Scientist: The target is OhrR, a transcriptional regulator from Burkholderiales: MATSNAPPPSSLDHKLCFQLYATSLKMTQLYKPMLSALNLTYPQYLVMVVLWEQEGLGIKDLAERLQQDSGSITPLVKRLEAEGYLLRSRDPRDERNRVLTLTDSGRQLRHAIVSVDQTIVDNCAVIGKEFEAMMEGLRKLNVQLGS

The starting design is an 83-residue minibinder: SDEDEGGLTPEERERRDRRLLMQAIRAIIKNINVYSGDPALAAELAKAAEKAKGMNAAELKKLYRKLVVVLNKAEDAKARAEQ

Where does it sit?

Colleague: Its first and third helices lie against a helical surface of the target. Helix 1 meets nonpolar target residues Leu30, Pro33 and Met34 and polar Ser115, Thr119 and Asn123. Helix 3 covers the target around Ala37, Leu38, Gln108, His111 and Ala112. All structures and binding changes here are computed predictions, not measurements.

Scientist: With the start as our baseline, is aspartate 4 to phenylalanine plus leucine 21 to glutamate a downgrade?

Colleague: Yes, a large predicted downgrade. Binder Asp4 has no steady target contact, while Leu21 rests on target Pro33 and Met34. The variant cannot be placed reliably. A charge against that nonpolar patch is a plausible cause, but the edits are not separated.

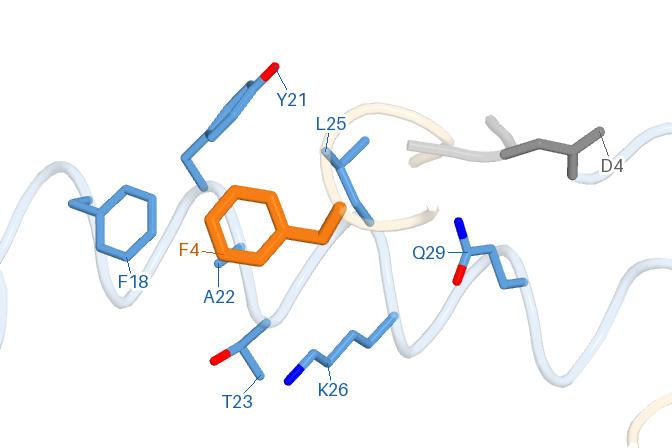
Aspartate 4 to phenylalanine, overlaid on the earlier pose near target Leu25 and Gln29, with the old side chain gray, the new orange and the target blue. In every panel, a dashed line is a polar contact in that particular model; the text counts only contacts that most of the models share.

Scientist: Does asparagine 72 to phenylalanine bind better or worse?

Colleague: Neither; predicted binding is about the same. The ring keeps the contact with target Gln108 and adds Ala112, but the extra packing brings no evident benefit.

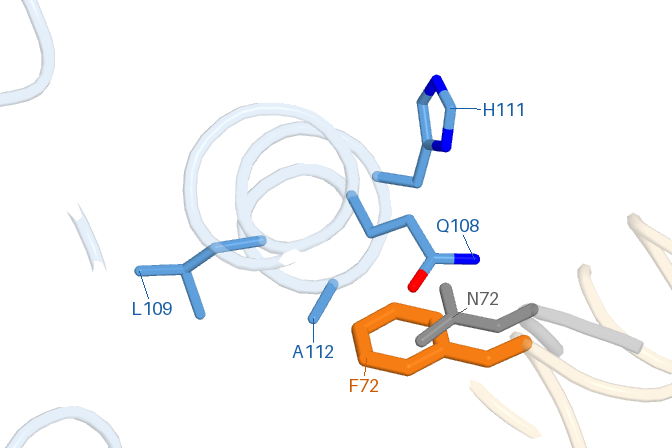
Asparagine 72 to phenylalanine, beside target Gln108 and Ala112.

Scientist: After aspartate 17 to valine, glutamate 75 to isoleucine and aspartate 76 to asparagine, does the binder attach better?

Colleague: No, about as before in the model. The new residues still meet target Pro33, His111 and, marginally, Gln108, respectively. These contacts apparently do not need the negative charges.

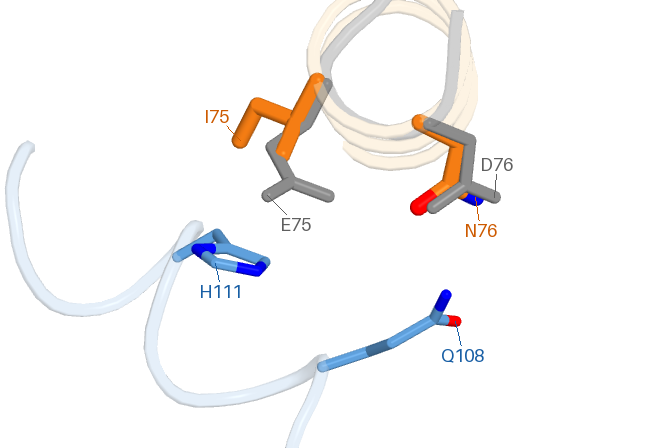
Glutamate 75 to isoleucine and aspartate 76 to asparagine, near target Gln108 and His111.

Scientist: Should alanine 27 to asparagine with arginine 65 to leucine count as a downgrade?

Colleague: No, a predicted upgrade, and both enter the baseline. Binder Ala27 touches only target Ser115; asparagine also reaches Gln118, and its amide hydrogen-bonds to Thr119 and Asp122. Binder Leu65 gives up arginine's bond to the target Ala37 backbone, and binder Ala24 loses its backbone bond to target Thr119. The new polar contacts may outweigh those losses, though this round alone cannot assign credit.

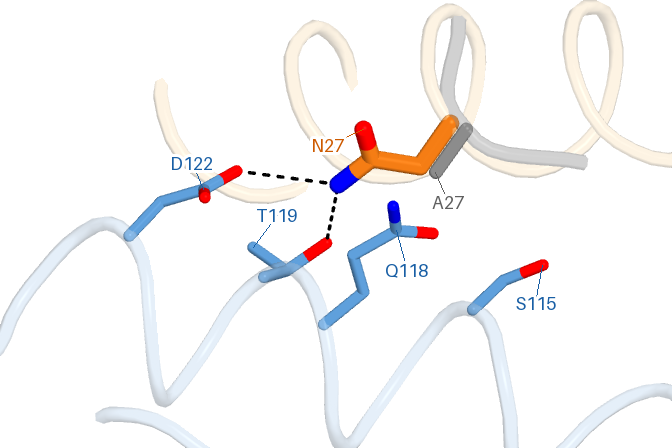
Alanine 27 to asparagine, with target Ser115, Gln118, Thr119 and Asp122.

Scientist: I'm considering ordering leucine 20 to methionine with glutamine 23 to tyrosine. Better or worse?

Colleague: Worse; predicted binding drops. Methionine keeps target Leu30 and Pro33 and adds Asn123. Tyrosine lies against target Thr119 and Asn123 but lacks glutamine's hydrogen bond to the latter. That loss may contribute, even though binder Ala24 regains its backbone bond.

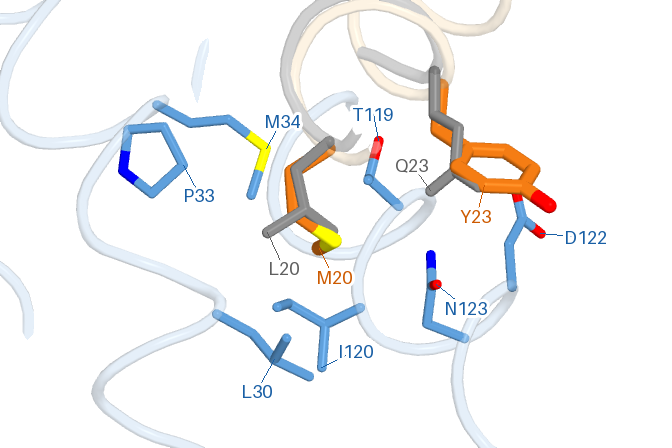
Leucine 20 to methionine and glutamine 23 to tyrosine, near target Leu30, Pro33, Thr119 and Asn123.

Scientist: Does alanine 24 to leucine make it attach better?

Colleague: Yes, it is predicted to, and the baseline takes the edit. Alanine reaches only target Met34, whereas leucine spans Met34, Ser115 and Val116. It probably fills a largely nonpolar space between the target's helices, although binder Leu20 and Ile28 lose contact with target Pro33 and Ser115, respectively.

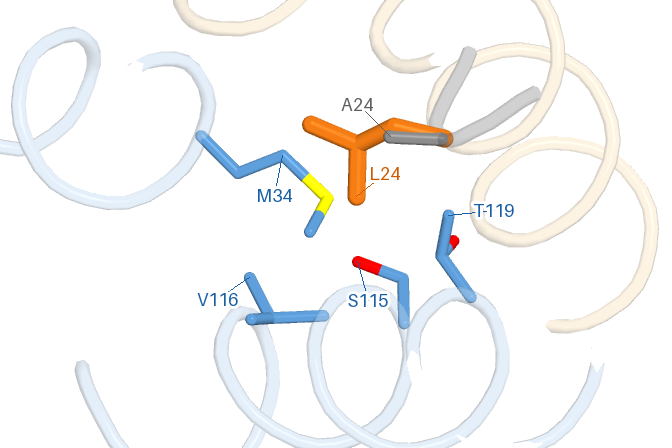
Alanine 24 to leucine, among target Met34, Ser115 and Val116.

Scientist: Is combining aspartate 4 to alanine, arginine 19 to lysine and valine 68 to leucine a step down?

Colleague: Yes, the prediction is worse. In this baseline, binder Asp4 makes a backbone hydrogen bond to target Gln29, and binder Arg19 bonds to target Asn123. Both links vanish; lysine may lack the reach of arginine's guanidinium group. Binder Leu68 simply retains valine's contact with target Ala112.

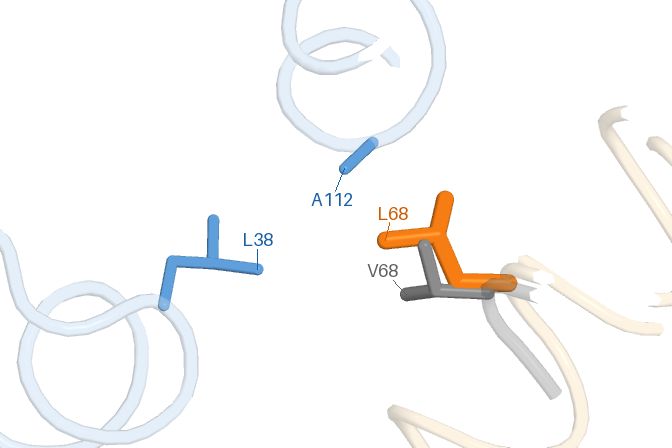
Valine 68 to leucine, near target Leu38 and Ala112.

Scientist: How about serine 1 to tyrosine, glutamine 23 to threonine and leucine 24 to tyrosine: better or worse?

Colleague: Far worse in the prediction, with no trustworthy bound arrangement. In the baseline, these positions supply a backbone bond to target Lys32, the bond to Asn123 and the packing around Met34. Tyrosine may be too bulky at 24, but any of the edits could contribute.

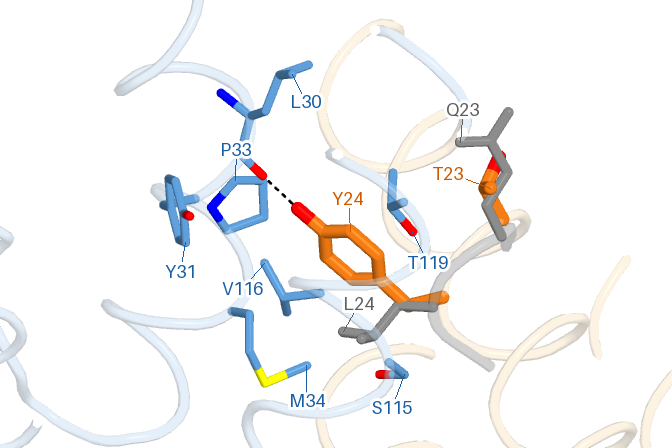
Leucine 24 to tyrosine and glutamine 23 to threonine, near target Met34, Val116 and Thr119.

Scientist: With arginine 16 to leucine and glutamine 23 to leucine, does it attach better?

Colleague: No, it is expected to attach less well. Binder position 16 goes from grazing target Gln29 to resting on Leu30, while position 23 trades its bond to target Asn123 for packing on Thr119. New hydrogen bonds also form elsewhere, so the contacts do not clearly explain the drop.

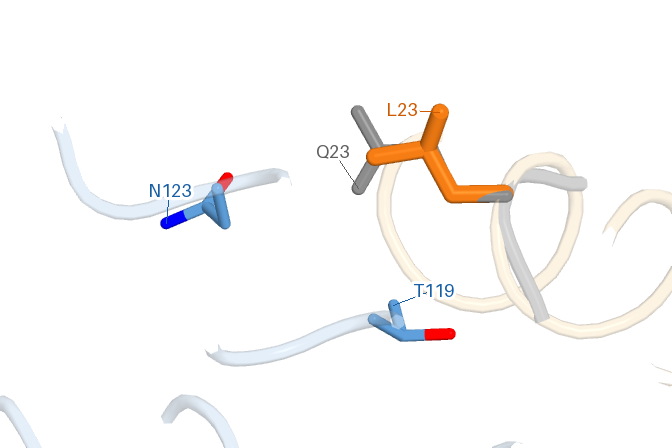
Glutamine 23 to leucine, beside target Thr119 and Asn123.

Scientist: Is returning leucine 65 to arginine, along with asparagine 72 to isoleucine, a downgrade?

Colleague: No, a lateral move in the model. Arginine recovers its bond to the target Ala37 backbone, and isoleucine meets target Gln108 as asparagine does. Both positions seem tolerant.

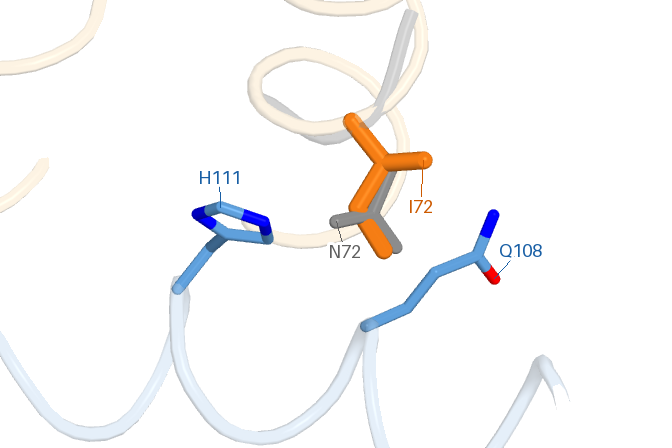
Asparagine 72 to isoleucine, near target Gln108 and His111.

Scientist: Would glutamate 5 to aspartate with leucine 65 to arginine bind better or worse?

Colleague: Neither, by prediction. The shorter acid in the binder's loop loses a salt bridge to target Lys32, while arginine again bonds to target Ala37. The effects could cancel, or both could be small.

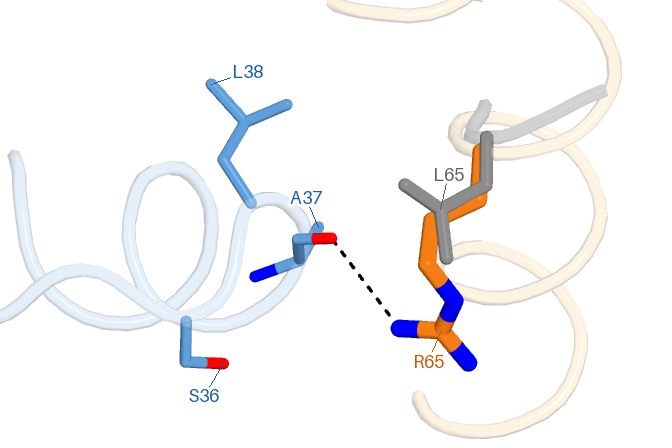
Leucine 65 to arginine, beside target Ser36, Ala37 and Leu38.

Scientist: Does attachment improve after aspartate 4 to asparagine, arginine 19 to histidine and leucine 20 to phenylalanine?

Colleague: No, modelled attachment weakens. Binder positions 4 and 19 lose their bonds to target Gln29 and Asn123, although phenylalanine keeps target Leu30 and reaches Asn123. The same bonds disappear in the round with lysine at 19, suggesting that at least one matters.

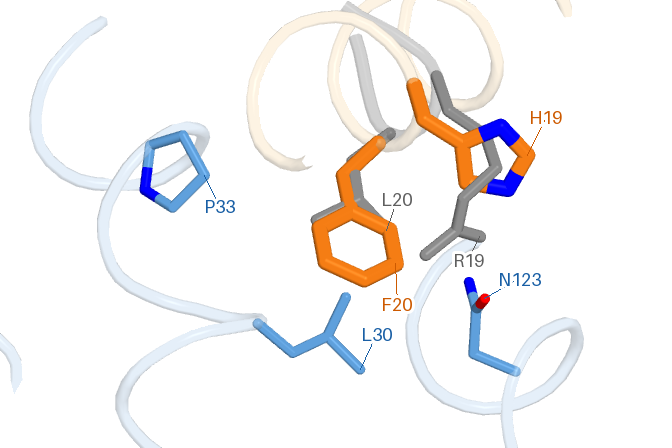
Leucine 20 to phenylalanine and arginine 19 to histidine, near target Leu30 and Asn123.

Scientist: Is glutamate 5 to aspartate alone a downgrade?

Colleague: No, predicted binding is essentially level. Aspartate only brushes target Gln29, and the salt bridge to target Lys32 looks dispensable. Since adding binder Arg65 to this edit also changes little, Asn27 probably explains the earlier gain it shares with Leu65.

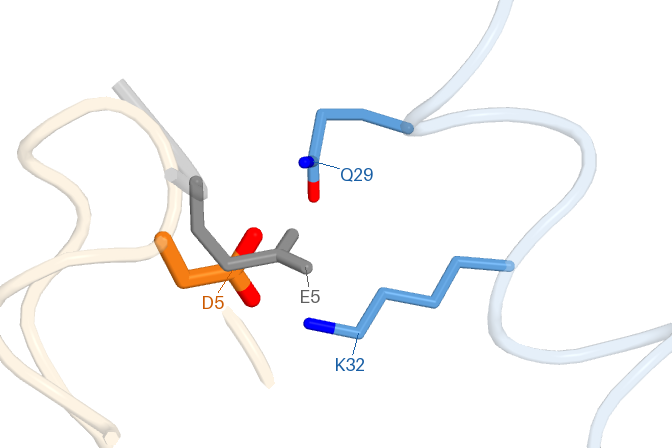
Glutamate 5 to aspartate, near target Gln29 and Lys32.

Scientist: Suppose I order serine 1 to asparagine, glutamine 23 to leucine and tyrosine 64 to isoleucine. Better or worse?

Colleague: Expect about the same binding. Binder positions 1 and 23 lose their bonds to target Lys32 and Asn123. Isoleucine rests on target Ala37, giving up tyrosine's contact with Leu38 and bonds to Ser115 and the Ala112 backbone. Binder Asn31 and Asp76 gain bonds to target Ser115 and Gln108, which may compensate.

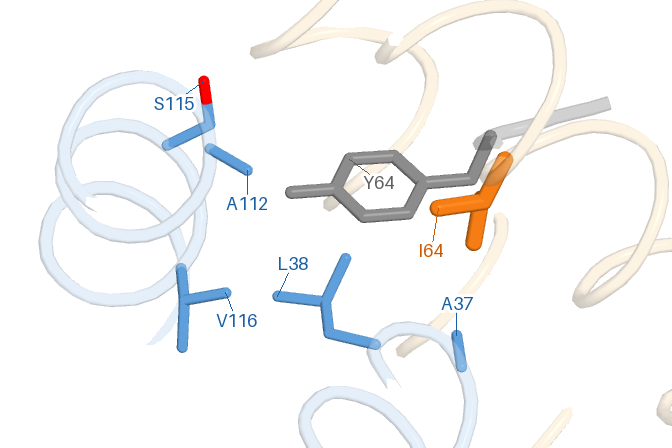
Tyrosine 64 to isoleucine, among target Ala37, Leu38, Ala112 and Ser115.

Scientist: Do arginine 16 to asparagine, leucine 21 to methionine and glutamate 75 to serine help it attach?

Colleague: No, computed attachment is much as before. Binder position 16 loses only a glancing contact, and Ser75 still meets target His111. Methionine keeps target Met34 but not Pro33, perhaps tolerated because it remains nonpolar.

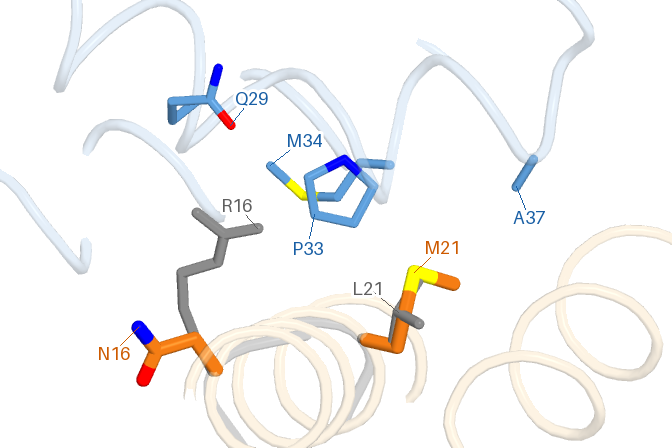
Leucine 21 to methionine and arginine 16 to asparagine, near target Gln29, Pro33 and Met34.

Scientist: Should leucine 24 to histidine be considered a downgrade?

Colleague: Yes, a large one in the prediction. Histidine keeps leucine's neighbours and adds hydrogen bonds to target Thr119 and the Ser115 backbone, while binder Tyr64 loses its bonds to target Ala112 and Ser115. Burying a polar ring beside target Met34 and Val116 probably costs more than the new bonds repay.

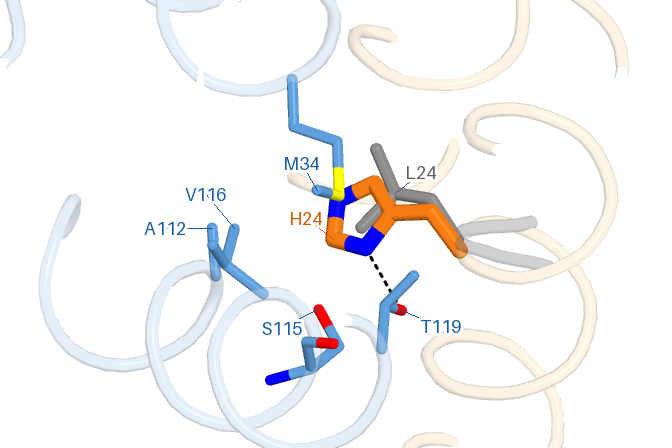
Leucine 24 to histidine, among target Met34, Ser115, Val116 and Thr119.

Scientist: Is binding better or worse with glutamate 5 to aspartate, tyrosine 64 to valine and glutamate 75 to alanine?

Colleague: Better; predicted binding improves, and all three join the baseline. Valine exchanges tyrosine's contacts for target Ala37, alanine still meets target His111, and aspartate drops the salt bridge. Binder Asn31 and Asp76 bond to target Ser115 and Gln108. Along helix 1, Leu20 regains target Pro33, while Leu21 loses target Met34 and Asn27 loses target Gln118.

Aspartate alone is neutral, so the smaller side chains at 64 and 75 may let the helices settle differently. Neither is isolated, and the same new bonds appear in the isoleucine 64 variant without a gain.

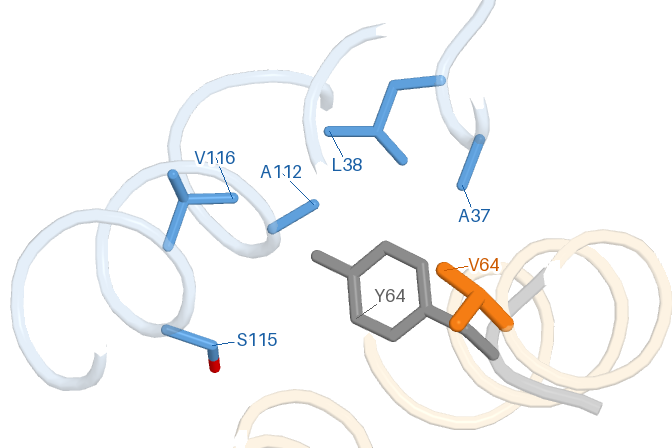
Tyrosine 64 to valine, among target Ala37, Leu38, Ala112 and Ser115.

Scientist: Which design is best overall?

Colleague: That one, with a confidently modelled interface and far better predicted binding than the start. It carries Asp5, Leu24, Asn27, Val64, Leu65 and Ala75: SDEDDGGLTPEERERRDRRLLMQLIRNIIKNINVYSGDPALAAELAKAAEKAKGMNAAELKKLVLKLVVVLNKAADAKARAEQ

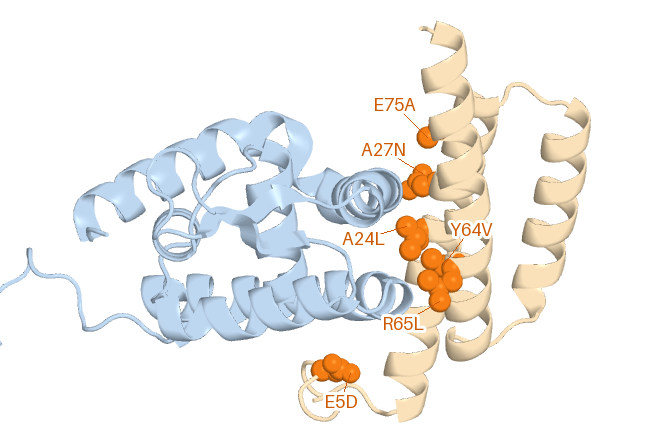
The final complex, with the target pale blue, the binder pale orange and side chains that differ from the start as orange spheres.

Scientist: What does this target want from a binder?

Colleague: On helix 1, the predictions favor leucine at 24 against target Met34 and Val116, and asparagine at 27 bonding to target Thr119 and Asp122. With less certainty, they favor nonpolar residues at 20 and 21 around target Pro33, and keeping binder Arg19 and Gln23 as partners for target Asn123. On helix 3, the small pair Val64 and Ala75 suits target Ala37 and His111, with binder Val68 covering target Ala112, while positions 65 and 72 seem permissive.

Avoid histidine at 24 and, judging from combined edits, tyrosine there or glutamate at 21. Extra contacts alone do not ensure better predicted binding; a side chain's size and polarity have to suit the patch it faces.